Target, a UspA domain-containing protein from Okeania hirsuta: MKNILVPTDFSDYSEYALQAAIKFARKISGQIYLYHRIHLHPDWNIFTDEEKACHPNLLKKEEEMMAEFSKVIDRNMHSGFVSTPFILLEI

Starting antibody Fv, with heavy and light chains each numbered sequentially: VH: QVQLQQSGPEDVKPGASVKISCKASGYSTSISFRTWNWVKQSPGKGLEWLAHIFLKSYINYNPSLKSRATLTVDKSSSTVYLELRSLTSEDSSVYYCARDSGTSFTGPFHYWGQGTTVTVSS VL: DIVMTQTPSSLPVSLGDQASISCRSSQSDPLLEILNALEWYLQKPGQSPKLLIYKASNRASGVPDRFSGSGSGTDFTLKISRVEAEDLGIYYCFQELGQGGTFGAGTKLELK

Predicted complex (target, then binder):
């Protein structure tokens, strides 16, 4: 199975690109990983909930981003794409 | 601090179904965007990843379950359920729930439930 | 499907010994290398598993520095520089993707 990394900025244009990637993934039996780059904290994805609670402004940004992910995912999930569509990269 | 509390032990007959719960309690944050996992451990054997659920609708199952399992989530109570159907003696195991703290499927499992023993006997 | 080959299955030691446990993934994938999503867990008798190492080489909070993880790609190692009685139990590696993950078969660290 081939892995396809698809960036999104939650815009209509990025969603059109996602829809094209889904069609391509179906033809090659590929798996899509939907991706958004955001800088929160270098270790954010491995923090415990208690550690994240020490950064309430970052936690709020994370929650707002995940709500946008949820909307994009819900609009496209009937297409049979990926189970965990999100990777957070630090810069 | 977050704690995962699982439902109590189950003694059932072959062919029956069981529904195990896993509830998060303690320190409360927005947990809607976490990945919940189920892990099986048979007597004298190692750990086997069974399934995960994200956002109520992104679910993957280990093929070993052969469509006999269903994961569901109740966000209002922070509870995840694993239903196992058509049980055989091979399903007799301890079942753990485990949860990450991240927004990525690669986050480690910081939180583990205490385990639920399921015994399938004729 | 990922197969995790964990060796040895049993590792008898004396207290104070060095210990080394190996995991090898059957899958090499650019996404796995980027994610570096290899973890080590310890399960003591009667307890739930506990996270030791994440991203192959990072110690979880509260884990002593005698534990170290290394490796990338398909080959990974957990080392314990001086085994203590509290380190005895079963060690599991785990590798994950968005479709799920796979545990190694486990390594029982036990006294000679």
């Amino acid at each position: 199975m081939k892995n396809i990394l698809v960036p999104t900025d939650f815009s209509d244009y990025s969603e059109y690109a996602l829809q094209a990637a889904i069609k391509f993934a179906r033809k090659i039996s590929g798996q899509i990983y939907l991706y958004h780059r955001i800088h929160l904290h270098p270790d954010w994805n491995i923090f415990t909930d208690e550690e994240k609670a020490c950064h309430p402004n970052l936690l709020k940004k994370e929650e707002e981003m995940m709500a946008e992910f949820s909307k994009v995912i819900d609009r496209n999930m009937h297409s049979g794409f990926v189970s965990t569509p999100f990777i957070l990269l630090e810069i | 601090q977050v704690q995962l509390q699982q439902s109590g032990p189950e003694d059932v007959k072959p062919g029956a179904s069981v529904k195990i719960s896993c509830k998060a309690s303690g320190y409360s944050t927005s947990i809607s965007f976490r990945t919940w996992n189920w892990v099986k451990q048979s007597p004298g054997k190692g750990l086997e990843w069974l399934a995960h659920i994200f956002l109520k609708s992104y679910i993957n199952y280990n093929p070993s379950l052969k469509s006999r399992a269903t994961l569901t989530v109740d966000k209002s109570s922070s509870t995840v359920y694993l239903e196992l159907r058509s049980l055989t003696s091979e399903d007799s195991s301890v079942y753990y729930c485990a949860r990450d703290s991240g927004t990525s499927f690669t986050g480690p499992f910081h939180y583990w439930g205490q385990g639920t023993t399921v015994t399938v006997s004729s | 499907d990922i197969v995790m080959t964990q060796t040895p299955s049993s590792l008898p030691v004396s207290l104070g010994d060095q210990a080394s446990i190996s995991c090898r993934s059957s899958q090499s994938d650019p996404l796995l290398e980027i994610l570096n999503a290899l973890e080590w867990y310890l399960q003591k008798p009667g307890q739930s598993p506990k996270l030791l190492i994440y991203k192959a080489s990072n110690r979880a909070s509260g884990v002593p520095d005698r534990f170290s993880g290394s490796g990338s790609g398909t080959d990974f190692t957990l080392k314990i520089s001086r085994v203590e009685a509290e380190d005895l139990g079963i060690y599991y590696c785990f590798q994950e993707l968005g479709q799920g993950g796979t545990f190694g078969a486990g390594t029982k660290l036990e006294l000679k």

All structures and binding effects here are computed, not measured.

## Trial 1

Heavy Pro108Ile produces tighter predicted binding. The CDR-H3 proline rests against target Ile46, whereas the isoleucine only grazes it, so local contacts do not explain the gain. Nearby, heavy Tyr111 settles against target Asp49 and Glu50. The mutation is carried forward.

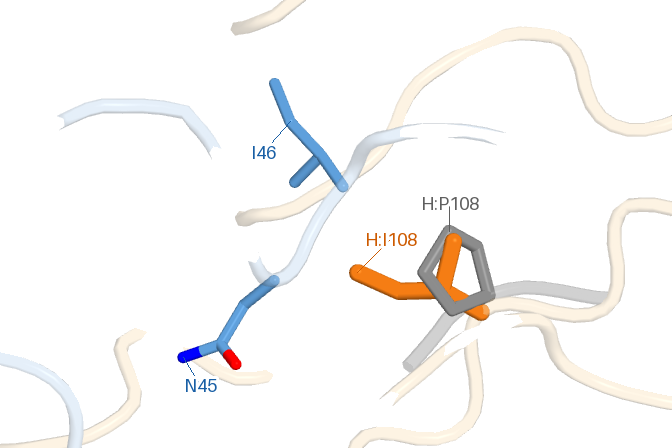
Heavy Pro108Ile near target Asn45 and Ile46, with the old side chain gray, the new one orange and target residues blue. In every panel, a dashed line is a polar contact in that particular model; some don't hold up in repeat predictions, and the text doesn't count them.

## Trial 2

Together, heavy Thr103Pro and light Gln99Arg push predicted binding upward. Heavy proline gives up threonine's hydrogen bond to target Asn45, keeps Glu62 and Ile87, and adds nonpolar contact with Leu89. Light arginine retains target Gln31 and reaches Tyr33, forming a hydrogen bond there. Either could be responsible, and both are kept.

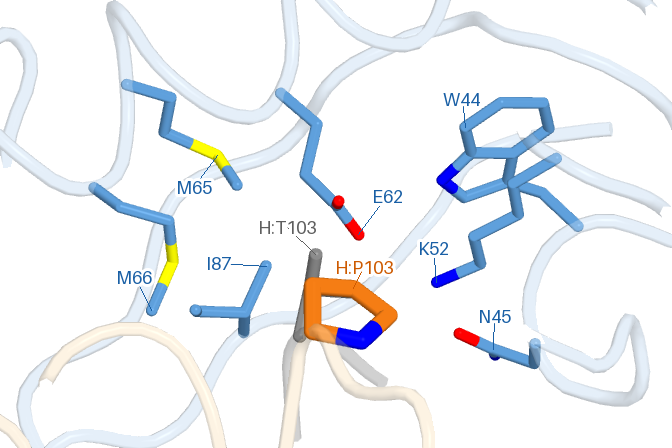
Heavy Thr103Pro near target Asn45, Glu62 and Ile87.

## Trial 3

With heavy Ser57Arg and light Pro30Asn, the binder is predicted to hold the target much like the running best. In CDR-H2, a salt bridge to target Asp74 replaces serine's hydrogen bond to it, but contact with Met77 disappears, perhaps an even trade. Light position 30 has no lasting contact either way. Neither mutation is kept.

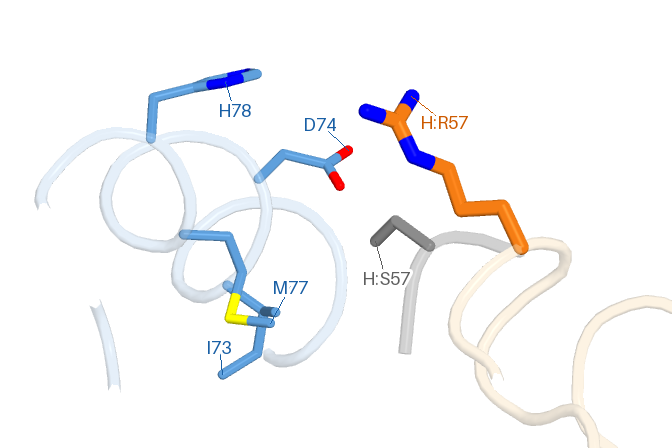
Heavy Ser57Arg near target Asp74 and Met77.

## Trial 4

Given heavy Pro103Met and light Leu35Val, the binder is expected to bind about as before. Methionine keeps target Glu62 and exchanges Ile87 and Leu89 for Leu40, Trp44 and Met65. The shorter light valine loses target Phe86. Gains and losses may cancel, and the running best stands.

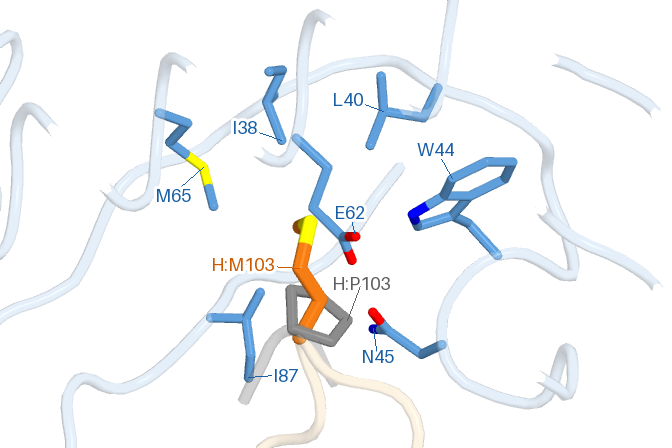
Heavy Pro103Met among target Leu40, Trp44, Glu62, Met65 and Ile87.

## Trial 5

The heavy Arg34Asp variant shows far weaker predicted binding than the running best. This CDR-H1 arginine forms salt bridges with target Asp49 and Glu62, despite lying near the positive Lys52. Aspartate loses both and puts a negative charge beside Asp49, probably turning attraction into repulsion. Arginine stays.

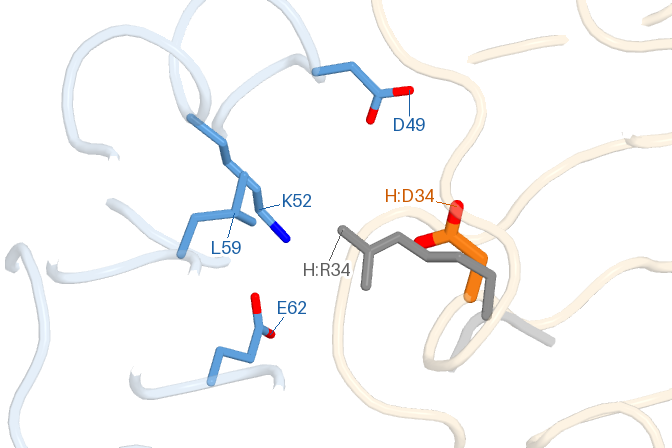
Heavy Arg34Asp near target Asp49, Lys52 and Glu62.

## Trial 6

In the variant with heavy Gly102Asp and His110Asn, modelled binding is far weaker than in the running best. Aspartate touches target Asn45 but loses glycine's backbone hydrogen bond to Lys52. Asparagine trades contact with target Thr48 for a hydrogen bond to the Ile46 backbone. The heavy Arg34 bridge to target Asp49 also goes. The blame cannot be divided, and both are dropped.

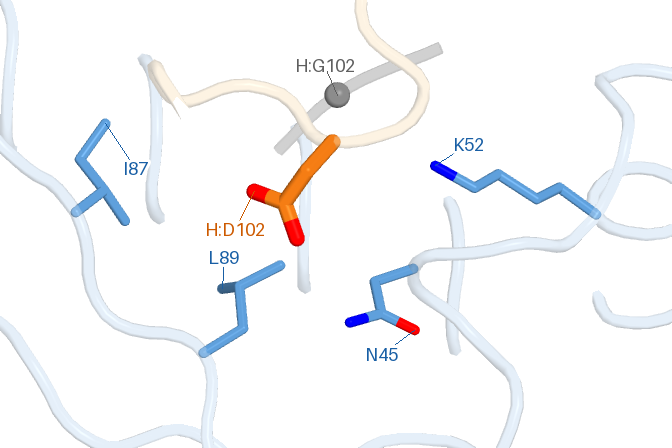
Heavy Gly102Asp near target Asn45 and Lys52.

## Trial 7

What heavy Phe33Tyr and His110Phe produce is tighter predicted binding. Tyrosine keeps the same helical target partners, Glu63, Met66 and Ala67. Where histidine meets only target Thr48, phenylalanine covers Ile46, Phe47 and Thr48. A nonpolar ring plausibly suits this loop, though neither mutation is tested alone. The gain comes despite heavy Arg34 losing its bridge to target Asp49. Both are carried forward.

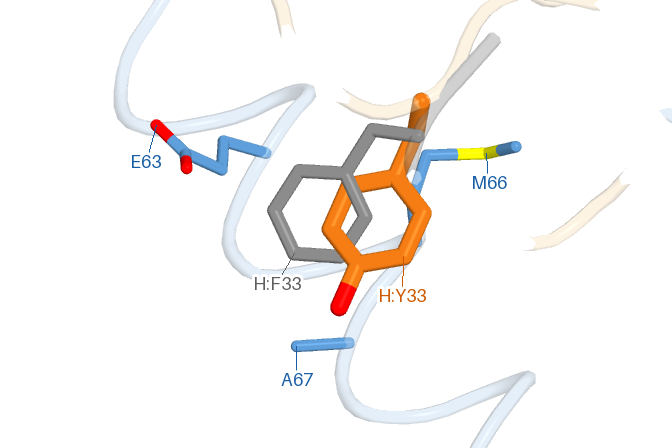
Heavy Phe33Tyr near target Glu63, Met66 and Ala67.

## Trial 8

Heavy Phe105Ile leaves predicted binding essentially where it is. Isoleucine preserves contact with target Phe86 and adds Tyr33, while heavy Ser104 and Thr106 let go of target Asn45. An aromatic ring seems unnecessary here, but the running best is unchanged.

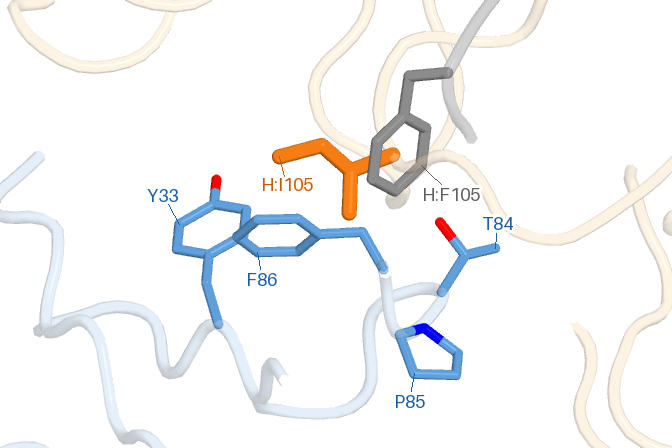
Heavy Phe105Ile near target Tyr33 and Phe86, with the old binder laid onto the new pose.

## Trial 9

With heavy Tyr111Ser, the binder is predicted to hold the target far more loosely. Tyrosine lies against target Asp49 and hydrogen-bonds to its backbone, while serine makes no stable contact. It still has a hydroxyl but presumably lacks the reach and surface of the ring. Tyrosine stays.

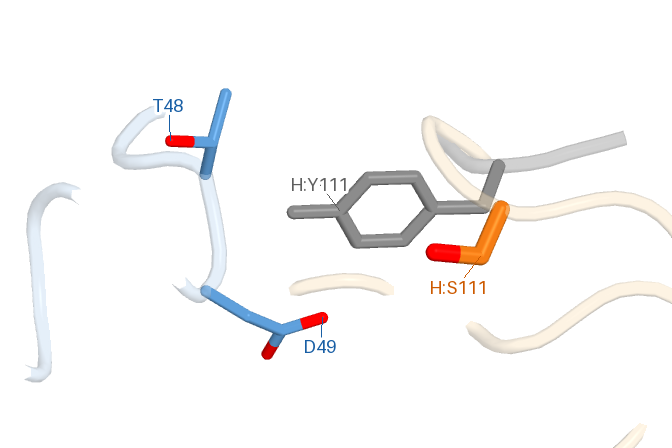
Heavy Tyr111Ser near target Thr48 and Asp49.

## Trial 10

If given heavy Ser101Arg and Gly107Ser, the binder is expected to bind much as it already does. Arginine shifts serine's hydrogen bond from the target Asn45 backbone to that of Ile46, leans on Ile46, and preserves the backbone bond to Lys52. Heavy position 107 remains out of steady contact. One polar link seems to substitute for another, and neither mutation is kept.

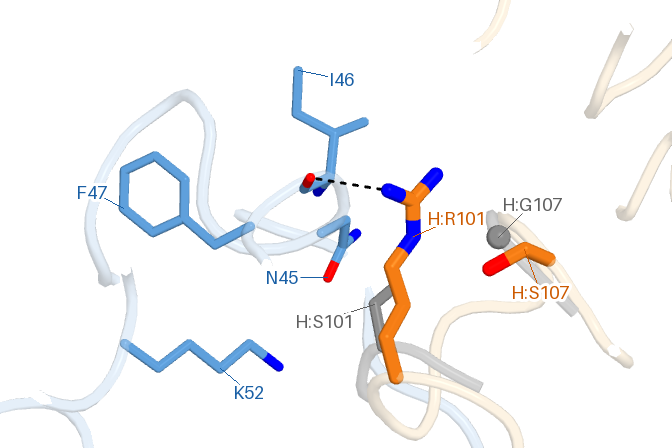
Heavy Ser101Arg and Gly107Ser with target Asn45, Ile46 and Lys52.

## Trial 11

The variant with heavy Tyr111Ser and light Arg99Ala shows far weaker computed binding. Serine again loses target Asp49. Alanine gives up arginine's hydrogen bond to target Gln31 and only brushes Gln31 and Tyr33. Because heavy Tyr111Ser alone causes a large drop, this says little about light Arg99. Both are dropped.

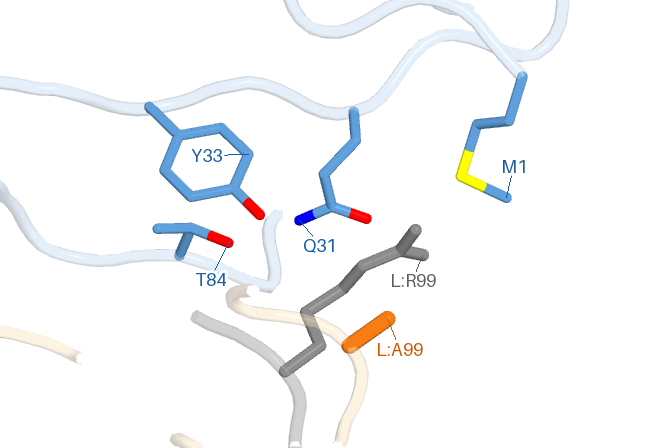
Light Arg99Ala near target Gln31 and Tyr33.

## Trial 12

In the heavy Ile31Phe variant, modelled binding is weaker than in the running best. Neither residue steadily touches the target, so the effect is probably indirect. Heavy Thr29 gains target Asp49 and Leu59, while heavy Ser101 and Thr106 lose target Asn45. Isoleucine stays.

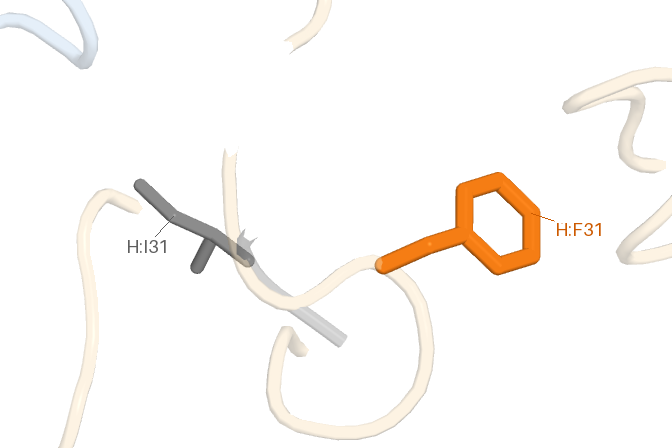
Heavy Ile31Phe, with the old binder laid onto the new pose and no target residue close enough to draw.

## Trial 13

Heavy Ser28Pro and Phe105Leu together produce weaker predicted binding. Serine only skims target Asp49, whereas proline sits against Asp49, Glu50 and Ala53. Leucine, unlike isoleucine in trial 8, loses target Phe86. That loss may outweigh the new contacts, but the effects cannot be separated. Neither is kept.

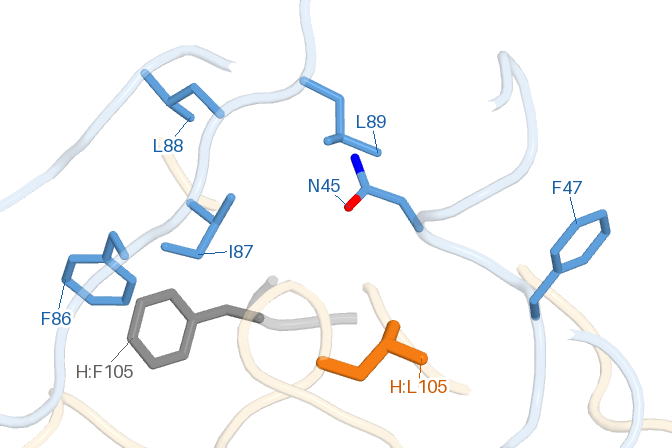
Heavy Phe105Leu near target Phe86, Ile87 and Leu88.

## Trial 14

Heavy Phe110Tyr pushes predicted binding downward. Tyrosine retains target Ile46 and Thr48 and adds a hydrogen bond to the Ile46 backbone, but loses Phe47. Elsewhere, heavy Phe105 leaves target Phe86. The hydroxyl may seat the ring less well than its new bond can repay. Phenylalanine stays.

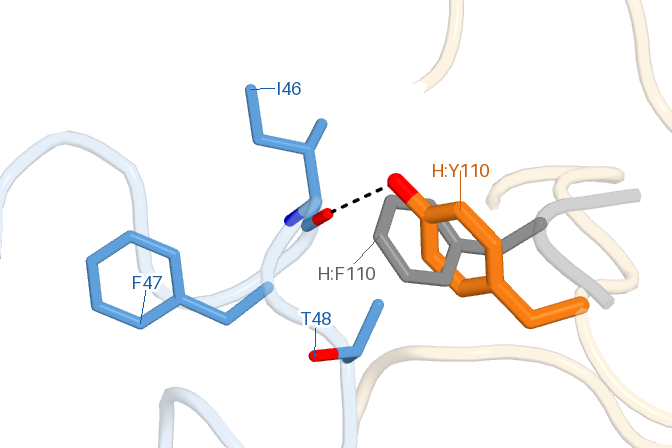
Heavy Phe110Tyr near target Ile46, Phe47 and Thr48.

## Trial 15

With heavy Ser101Ile, the binder is predicted to hold the target more loosely. Isoleucine touches target Ile46, Phe47 and Thr48, but the hydrogen bonds to Asn45 and Lys52 vanish and the pose shifts. Serine and arginine both bond to this loop's backbone, suggesting that a donor matters more than nonpolar bulk. Serine stays.

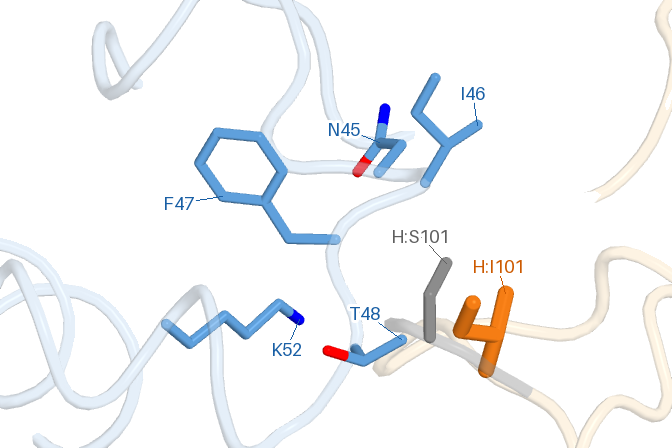
Heavy Ser101Ile near target Asn45, Ile46, Phe47, Thr48 and Lys52.

## Final design

The overall best comes from trial 7 and carries heavy Phe33Tyr, Thr103Pro, Pro108Ile and His110Phe with light Gln99Arg. It is predicted to bind far better than the start, with a confidently modelled interface.

Final sequence: VH: QVQLQQSGPEDVKPGASVKISCKASGYSTSISYRTWNWVKQSPGKGLEWLAHIFLKSYINYNPSLKSRATLTVDKSSSTVYLELRSLTSEDSSVYYCARDSGPSFTGIFFYWGQGTTVTVSS VL: DIVMTQTPSSLPVSLGDQASISCRSSQSDPLLEILNALEWYLQKPGQSPKLLIYKASNRASGVPDRFSGSGSGTDFTLKISRVEAEDLGIYYCFQELGRGGTFGAGTKLELK

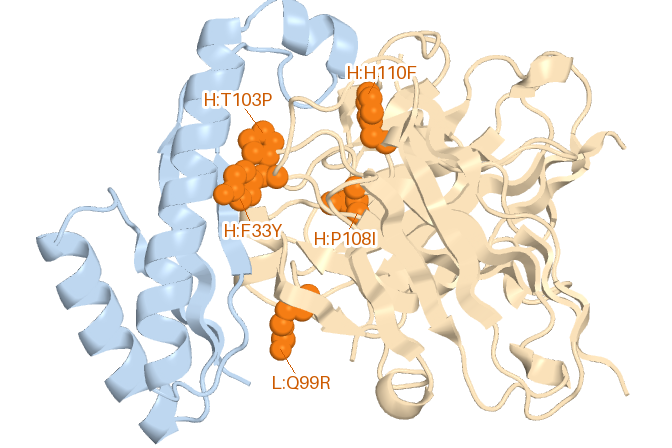
The final complex, with the target pale blue, the binder pale orange and side chains that differ from the start as orange spheres.

## What the target wants

The predictions favor a firm hold on target Asn45 through Asp49: a hydrogen-bond donor at heavy 101, phenylalanine at heavy 110 and tyrosine at heavy 111. They also favor positive charge at heavy 34, facing target Glu62. Heavy Arg99 bridges to target Asp49, though it is never varied.

Around this core, the favored design places an aromatic ring at heavy 33 against target Met66, proline at heavy 103, isoleucine at heavy 108 and light Arg99 at target Gln31. Phenylalanine or isoleucine serves at heavy 105, beside target Phe86.

The predictions argue against aspartate at heavy 34, serine at 111, tyrosine at 110, isoleucine at 101 and phenylalanine at 31, as well as the heavy pairs Asp102 with Asn110 and Pro28 with Leu105. A new hydrogen bond or salt bridge does not by itself promise better predicted binding, especially when it costs an existing contact.